The binder, a 65-residue minibinder with three helices, covers a largely helical surface of the regulatory protein GemA from Planctomycetota. Leucine, isoleucine and aromatic side chains give this surface an oily centre, with polar and charged residues around it. All structures and outcomes here come from computer modelling, and none has been tested at the bench.

Target sequence: MKNESRAGLNQKQIRLLQMAVRGAGLRGKGFDGRYRLLLAQYKTPAGHNATSCKQLNNSQLTDVLAICESLGWRYPGRPANYFRKKLAETIYGDGSASFAQQWAIGKLAEDLGWGDTQLAGFLRSQTDDEVSYVAALSPSQAHGVIEALKNMFGRAAGKKFKNLKEIQADMEVSRGKETCQVG

Starting binder: RRSFAERIRRFIDALVEAGKGDPDDREFVLWFLEKLLRNAPDDDEDNREFIEELKELIEEIKSEN

Each candidate is compared with the parent sequence, meaning the best design up to that point. Mutations are always in the binder.

## Candidate 1: F11S

F11S is predicted to weaken binding. In the parent sequence, F11 extends from helix 1 to lie against target L38 and Q41. With serine there, the model cannot place the binder reliably. A small hydroxyl side chain covers far less surface than a phenyl ring, so lost hydrophobic packing is the likely cause.

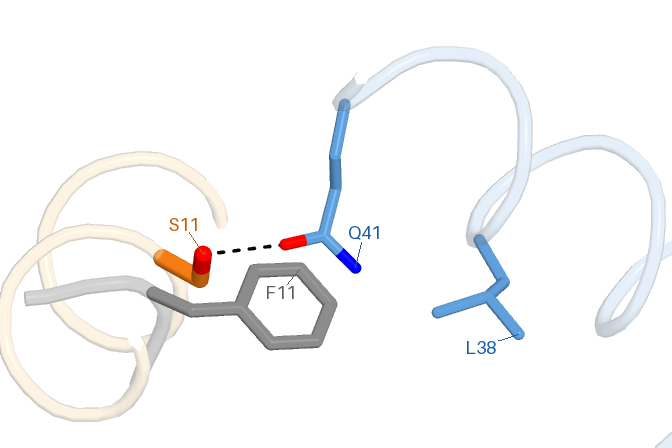
F11S beside target L38 and Q41, with the old side chain in gray, the new one in orange and target residues in blue. The close-ups each come from a single predicted structure, whose polar contacts are dashed; the description keeps to bonds found in a majority of the models.

## Candidate 2: A5G, R10Q, L36K and F50I

Together, A5G, R10Q, L36K and F50I weaken predicted binding and leave the binder's position uncertain. On helix 1, A5 sits against target F99 and Q102, and R10 pairs with target D116. L36 on helix 2 touches target S70 and L71, while F50 on helix 3 meets target F99 and W103. Glycine can destabilize a helix, glutamine cannot form a salt bridge, lysine brings charge next to a leucine, and isoleucine lacks an aromatic face. Any of these could contribute.

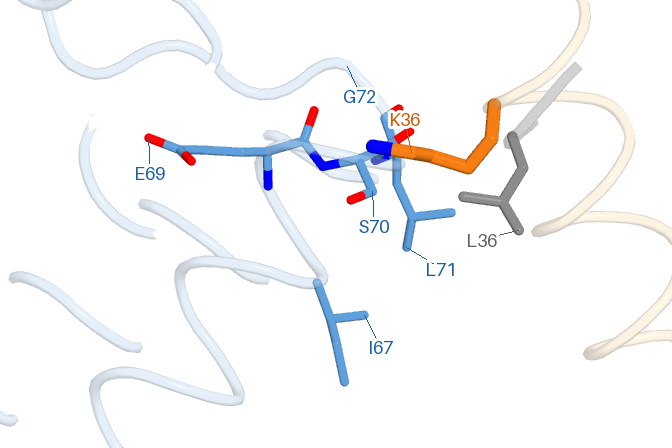
L36K near target I67, S70 and L71, with the variant laid onto the earlier design's pose.

## Candidate 3: R9N

The prediction for R9N is weaker binding. R9, on helix 1, runs along target W103 and G106 and ends in a salt bridge with target E110. Asparagine is short, neutral and a poor helix former, and the variant has no dependable docking position. That leaves it unclear whether the cost lies in the contacts or in the helix itself.

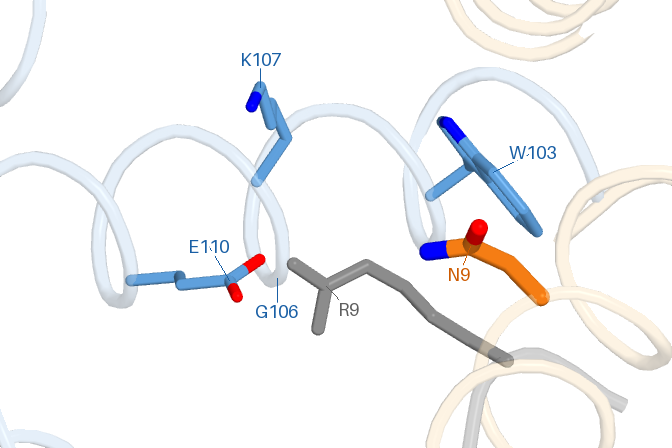
R9N near target W103, G106, K107 and E110, with the variant laid onto the earlier design's pose.

## Candidate 4: S3T, F11T, L36T and E45S

This set, S3T, F11T, L36T and E45S, is predicted to weaken binding. In the parent sequence, S3 in the opening loop hydrogen-bonds to target Q102 and touches A135, while E45 on helix 3 has no consistent partner. The other two mutations put small, polar threonines where F11 meets target L38 and Q41 and where L36 meets target S70 and L71. Again no reliable arrangement emerges. F11T is a reasonable suspect given candidate 1, but it is not tested alone.

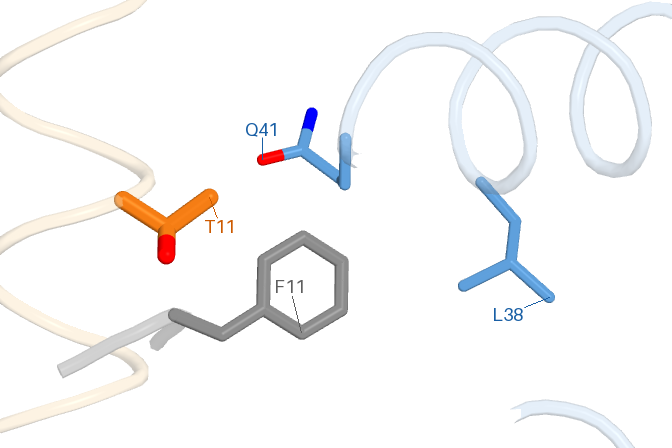
F11T near target L38 and Q41, with the variant laid onto the earlier design's pose.

## Candidate 5: F32L

On its own, F32L is expected to weaken binding. F32 projects from helix 2 onto target I67 and L71. Leucine keeps the hydrophobic character but has less bulk, and the model no longer docks the binder with confidence. In this background, the ring may be needed to span both target side chains.

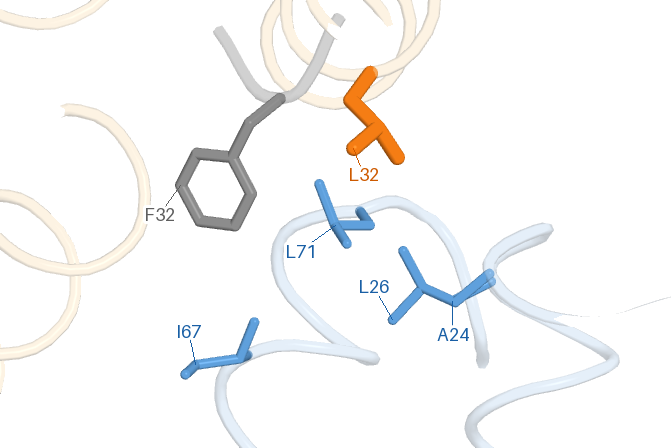
F32L beside target A24, L26, I67 and L71.

## Candidate 6: R7I, V29L, F32L and D46Y

R7I, V29L, F32L and D46Y together are predicted to strengthen binding greatly, and this becomes the parent sequence. On helix 1, position 7 trades a salt bridge with target D63 for packing against target Q41 and Y42. On helix 3, D46 touched only target A100, whereas tyrosine also reaches Q101, H143 and I146 and hydrogen-bonds to H143. On helix 2, position 29 has no regular target contact before or after, and L32 keeps target L71 but loses I67.

Neighbouring contacts shift as well. Binder R2 and R10 pick up target Q41, while F11 lets go of it and binder F28 leaves target L37. The new packing at positions 7 and 46 is a plausible source of the gain, though neither mutation is isolated. F32L, unfavourable alone, is evidently tolerated in this company.

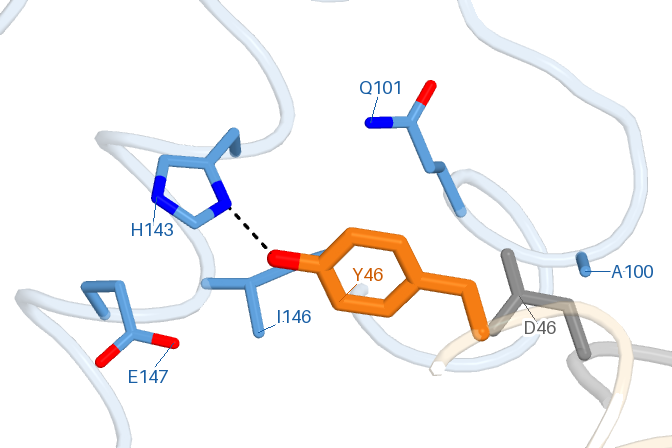
D46Y beside target A100, Q101, H143 and I146.

## Candidate 7: W31K

W31K is predicted to strengthen binding and is carried forward. The tryptophan on helix 2 rests on target L71, but the lysine has no persistent contact in this model, and binder Y46 also loses its packing against target H143. The contacts do not explain the gain. Perhaps a flexible, polar side chain suits this edge of the interface better than a bulky ring.

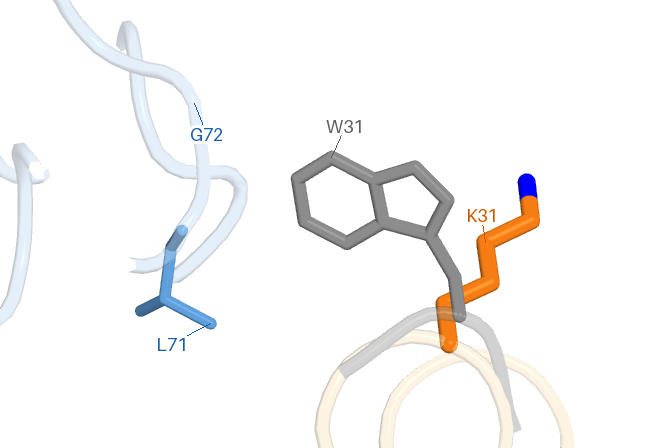
W31K near target L71 and G72.

## Candidate 8: K35M

With K35M, predicted binding is essentially unchanged, so the parent sequence stays. K35, one turn further along helix 2, leans on target L71, and methionine settles against S70 instead. Removing the charge while keeping a long side chain seems to swap one contact for another of similar value.

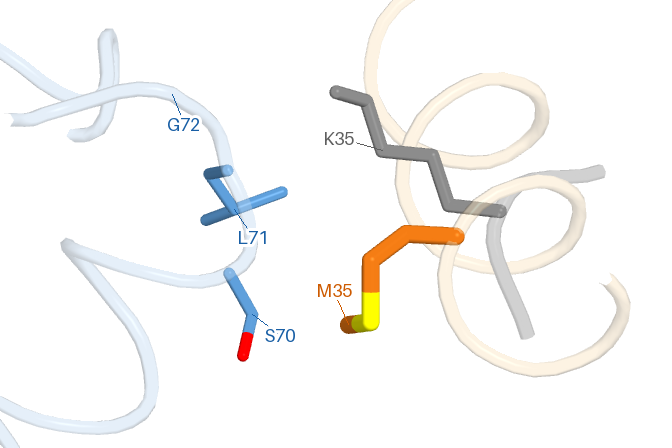
K35M beside target S70, L71 and G72.

## Candidate 9: R10K

R10K makes no appreciable difference to predicted binding and is not kept. Both side chains reach from helix 1 to target Q41. Lysine adds a salt bridge with target E110, while binder R2 loses one with target D116. These changes may cancel, and either basic residue appears to suit this acidic neighbourhood.

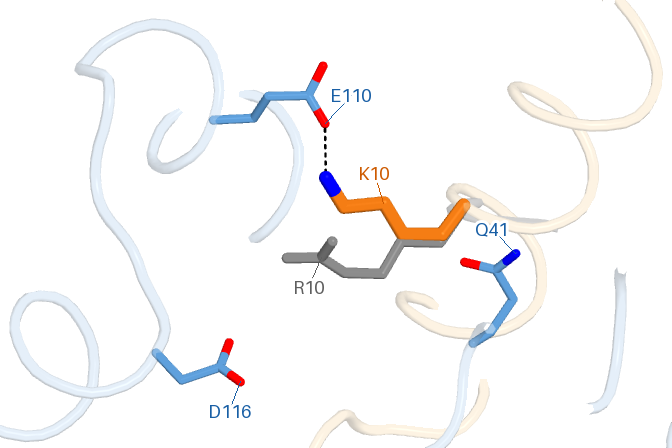
R10K with target Q41, E110 and D116.

## Candidate 10: E53R

Predicted binding holds about level with E53R, and the parent sequence is retained. E53 on helix 3 lies against target W103 and hydrogen-bonds to it. Arginine instead touches target K165 and hydrogen-bonds to Q168, while binder Y46 loses target A100. A tolerated charge reversal suggests that this position is peripheral, with alternative partners in reach.

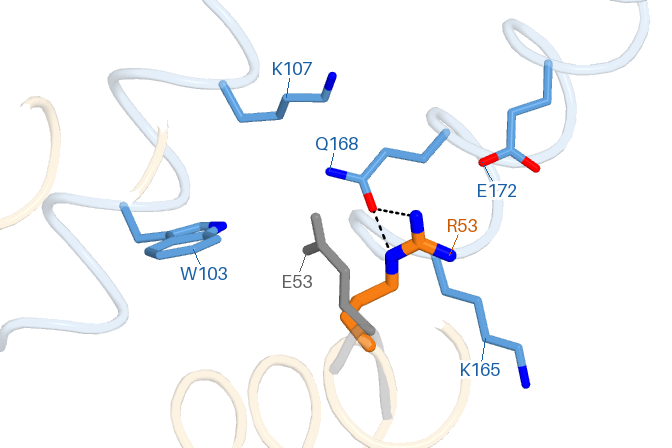
E53R with target W103, K107, K165 and Q168.

## Candidate 11: K35N

K35N is predicted neither to strengthen nor to weaken binding noticeably, and is set aside. Like methionine, asparagine moves the contact from target L71 to S70, here adding a hydrogen bond to the S70 backbone. Elsewhere, binder E6 comes close to the like-charged target D116, binder R9 loses packing on target E110, and binder E49 loses a hydrogen bond to the backbone of target L164. The new bond brings no net gain.

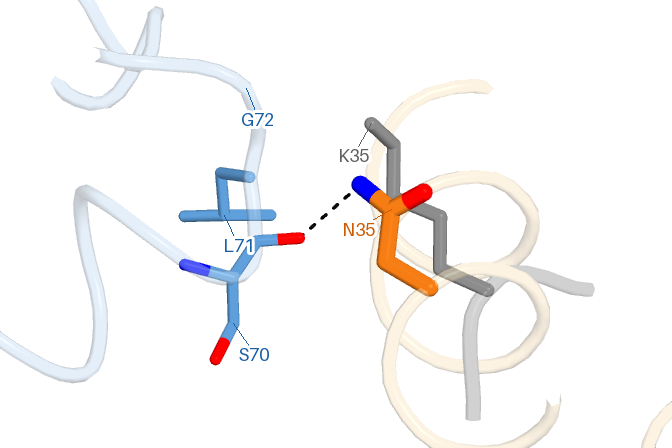
K35N beside target S70, L71 and G72.

## Candidate 12: R9S

R9S leaves predicted binding much as it was and is not adopted. R9 lies along target W103, G106, K107 and E110, bonding to the G106 backbone and pairing with E110. Serine keeps W103 and hydrogen-bonds to K107. Binder D13 now forms a salt bridge with target K107, and binder A5 and E6 gain contact with target W103 and V134, respectively, which may compensate. Unlike R9N in the starting design, this loss of arginine is tolerated, but both the replacement and the background differ.

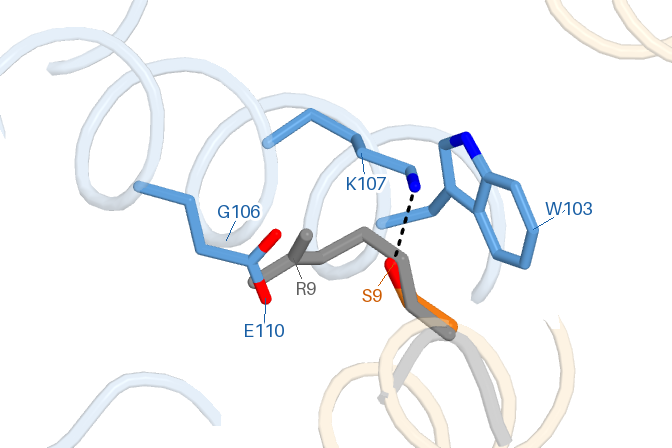
R9S beside target W103, G106, K107 and E110.

## Candidate 13: A14L

A14L is predicted to weaken binding sharply. Alanine and leucine at this helix 1 position both touch target L37, so the extra bulk finds no new partner. Binder R10 loses target Q41 and binder R1 loses target Y133, although binder R2 gains a hydrogen bond to Q41. The likely reading is that the helix already sits close to the target here, and leucine disturbs its seating.

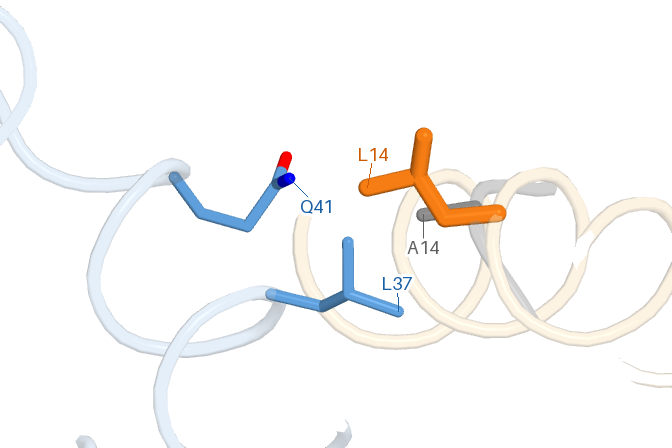
A14L beside target L37 and Q41.

## Candidate 14: F11L

For F11L, the prediction is much weaker binding. In the current parent sequence, F11 lies among target L26, L37 and L38. Leucine keeps L37 and L38 but no longer reaches L26, and binder R1 again loses target Y133. Taken with F11S, this suggests that the site needs the size and reach of the ring as well as its hydrophobicity.

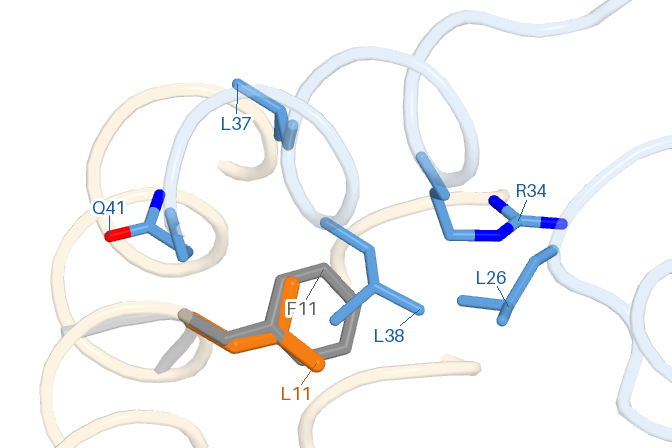
F11L among target L26, R34, L37, L38 and Q41.

## Candidate 15: K35A

K35A is predicted to strengthen binding, giving a new parent sequence. Alanine exchanges target L71 for S70, as methionine and asparagine did, so that switch alone cannot explain the gain. Its small size and preference for helices may let helix 2 settle more comfortably. Further away, binder F4 moves from target A66 and L87 to F83 and K86, and binder R2 gains packing on target K43 as R1 leaves target Y133.

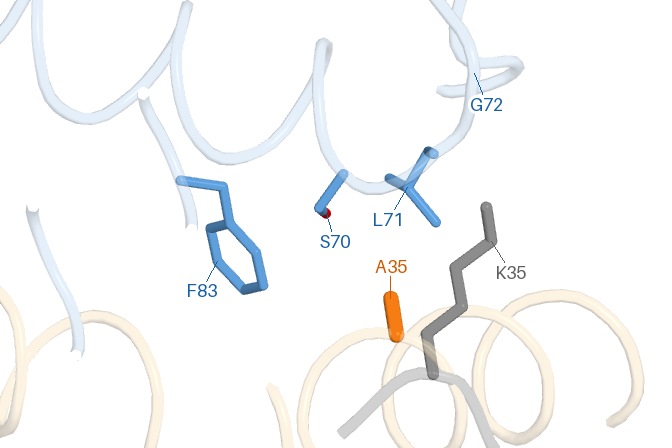
K35A with target S70, L71, G72 and F83.

## Candidate 16: R2L, I7R, F11L and D25E

The combination of R2L, I7R, F11L and D25E is predicted to weaken binding substantially and is dropped. In the opening loop, position 2 gives up target Q41 and K43 for a hydrogen bond from its backbone to target Y92. R7 regains the salt bridge with target D63, hydrogen-bonds to Q41 and touches Y42 and I67. E25 on helix 2 preserves the pairing with target R34.

L11, however, only grazes target R34, L38, Q41 and I67, where F11 sat against L26, L37 and L38. Binder F4 also slides back toward target A66, R84 and L87. Since F11L was costly alone, it probably contributes here, though the share of the other mutations is unknown.

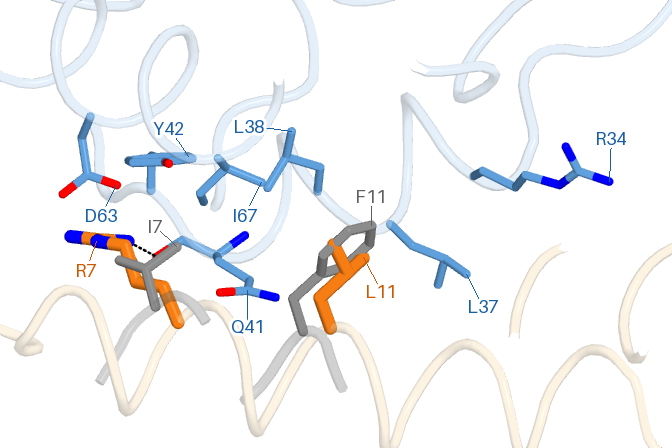
I7R and F11L with target R34, L37, L38, Q41, Y42, D63 and I67.

## What the target wants

The best design is candidate 15, which carries R7I, V29L, W31K, F32L, K35A and D46Y. It has a confidently modelled interface and is predicted to bind far more strongly than the starting binder.

Final binder: RRSFAEIIRRFIDALVEAGKGDPDDREFLLKLLEALLRNAPDDDEYNREFIEELKELIEEIKSEN

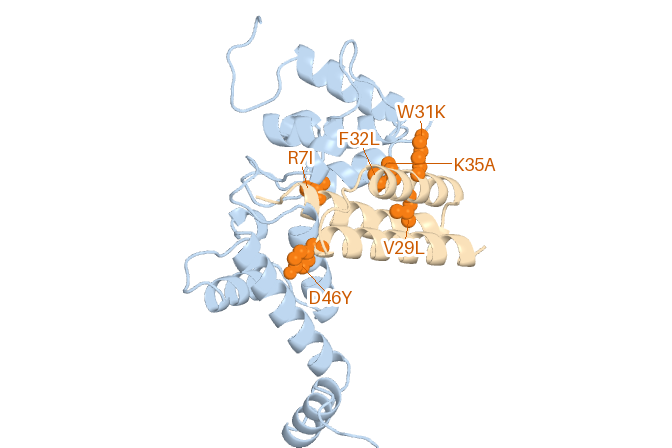
The final complex, with the target in pale blue, the binder in pale orange and the side chains that differ from the start as orange spheres.

The predictions favour a closely fitted hydrophobic face on helix 1. The clearest preferences are phenylalanine at binder position 11, against target L26, L37 and L38, and a small residue at 14, beside target L37. Binder F4, I8 and F50 gather around target F99, and F28 covers target L26 and L71, although none of these is varied alone. Isoleucine at 7, against target Q41 and Y42, and tyrosine at 46, against target H143 and I146, belong to the combination with the largest predicted gain.

On helix 2, the predictions favour alanine at 35, facing target S70, and lysine over tryptophan at 31, where the final model shows a hydrogen bond to the backbone of target L71. Leucine at 32 is accepted only in the company of other mutations. Binder positions 9, 10 and 53 each tolerate a polar alternative in the later designs, and new hydrogen bonds or salt bridges there bring no net predicted benefit. The changes to avoid, on these predictions, are shrinking F11, even to another hydrophobic residue, and crowding position 14.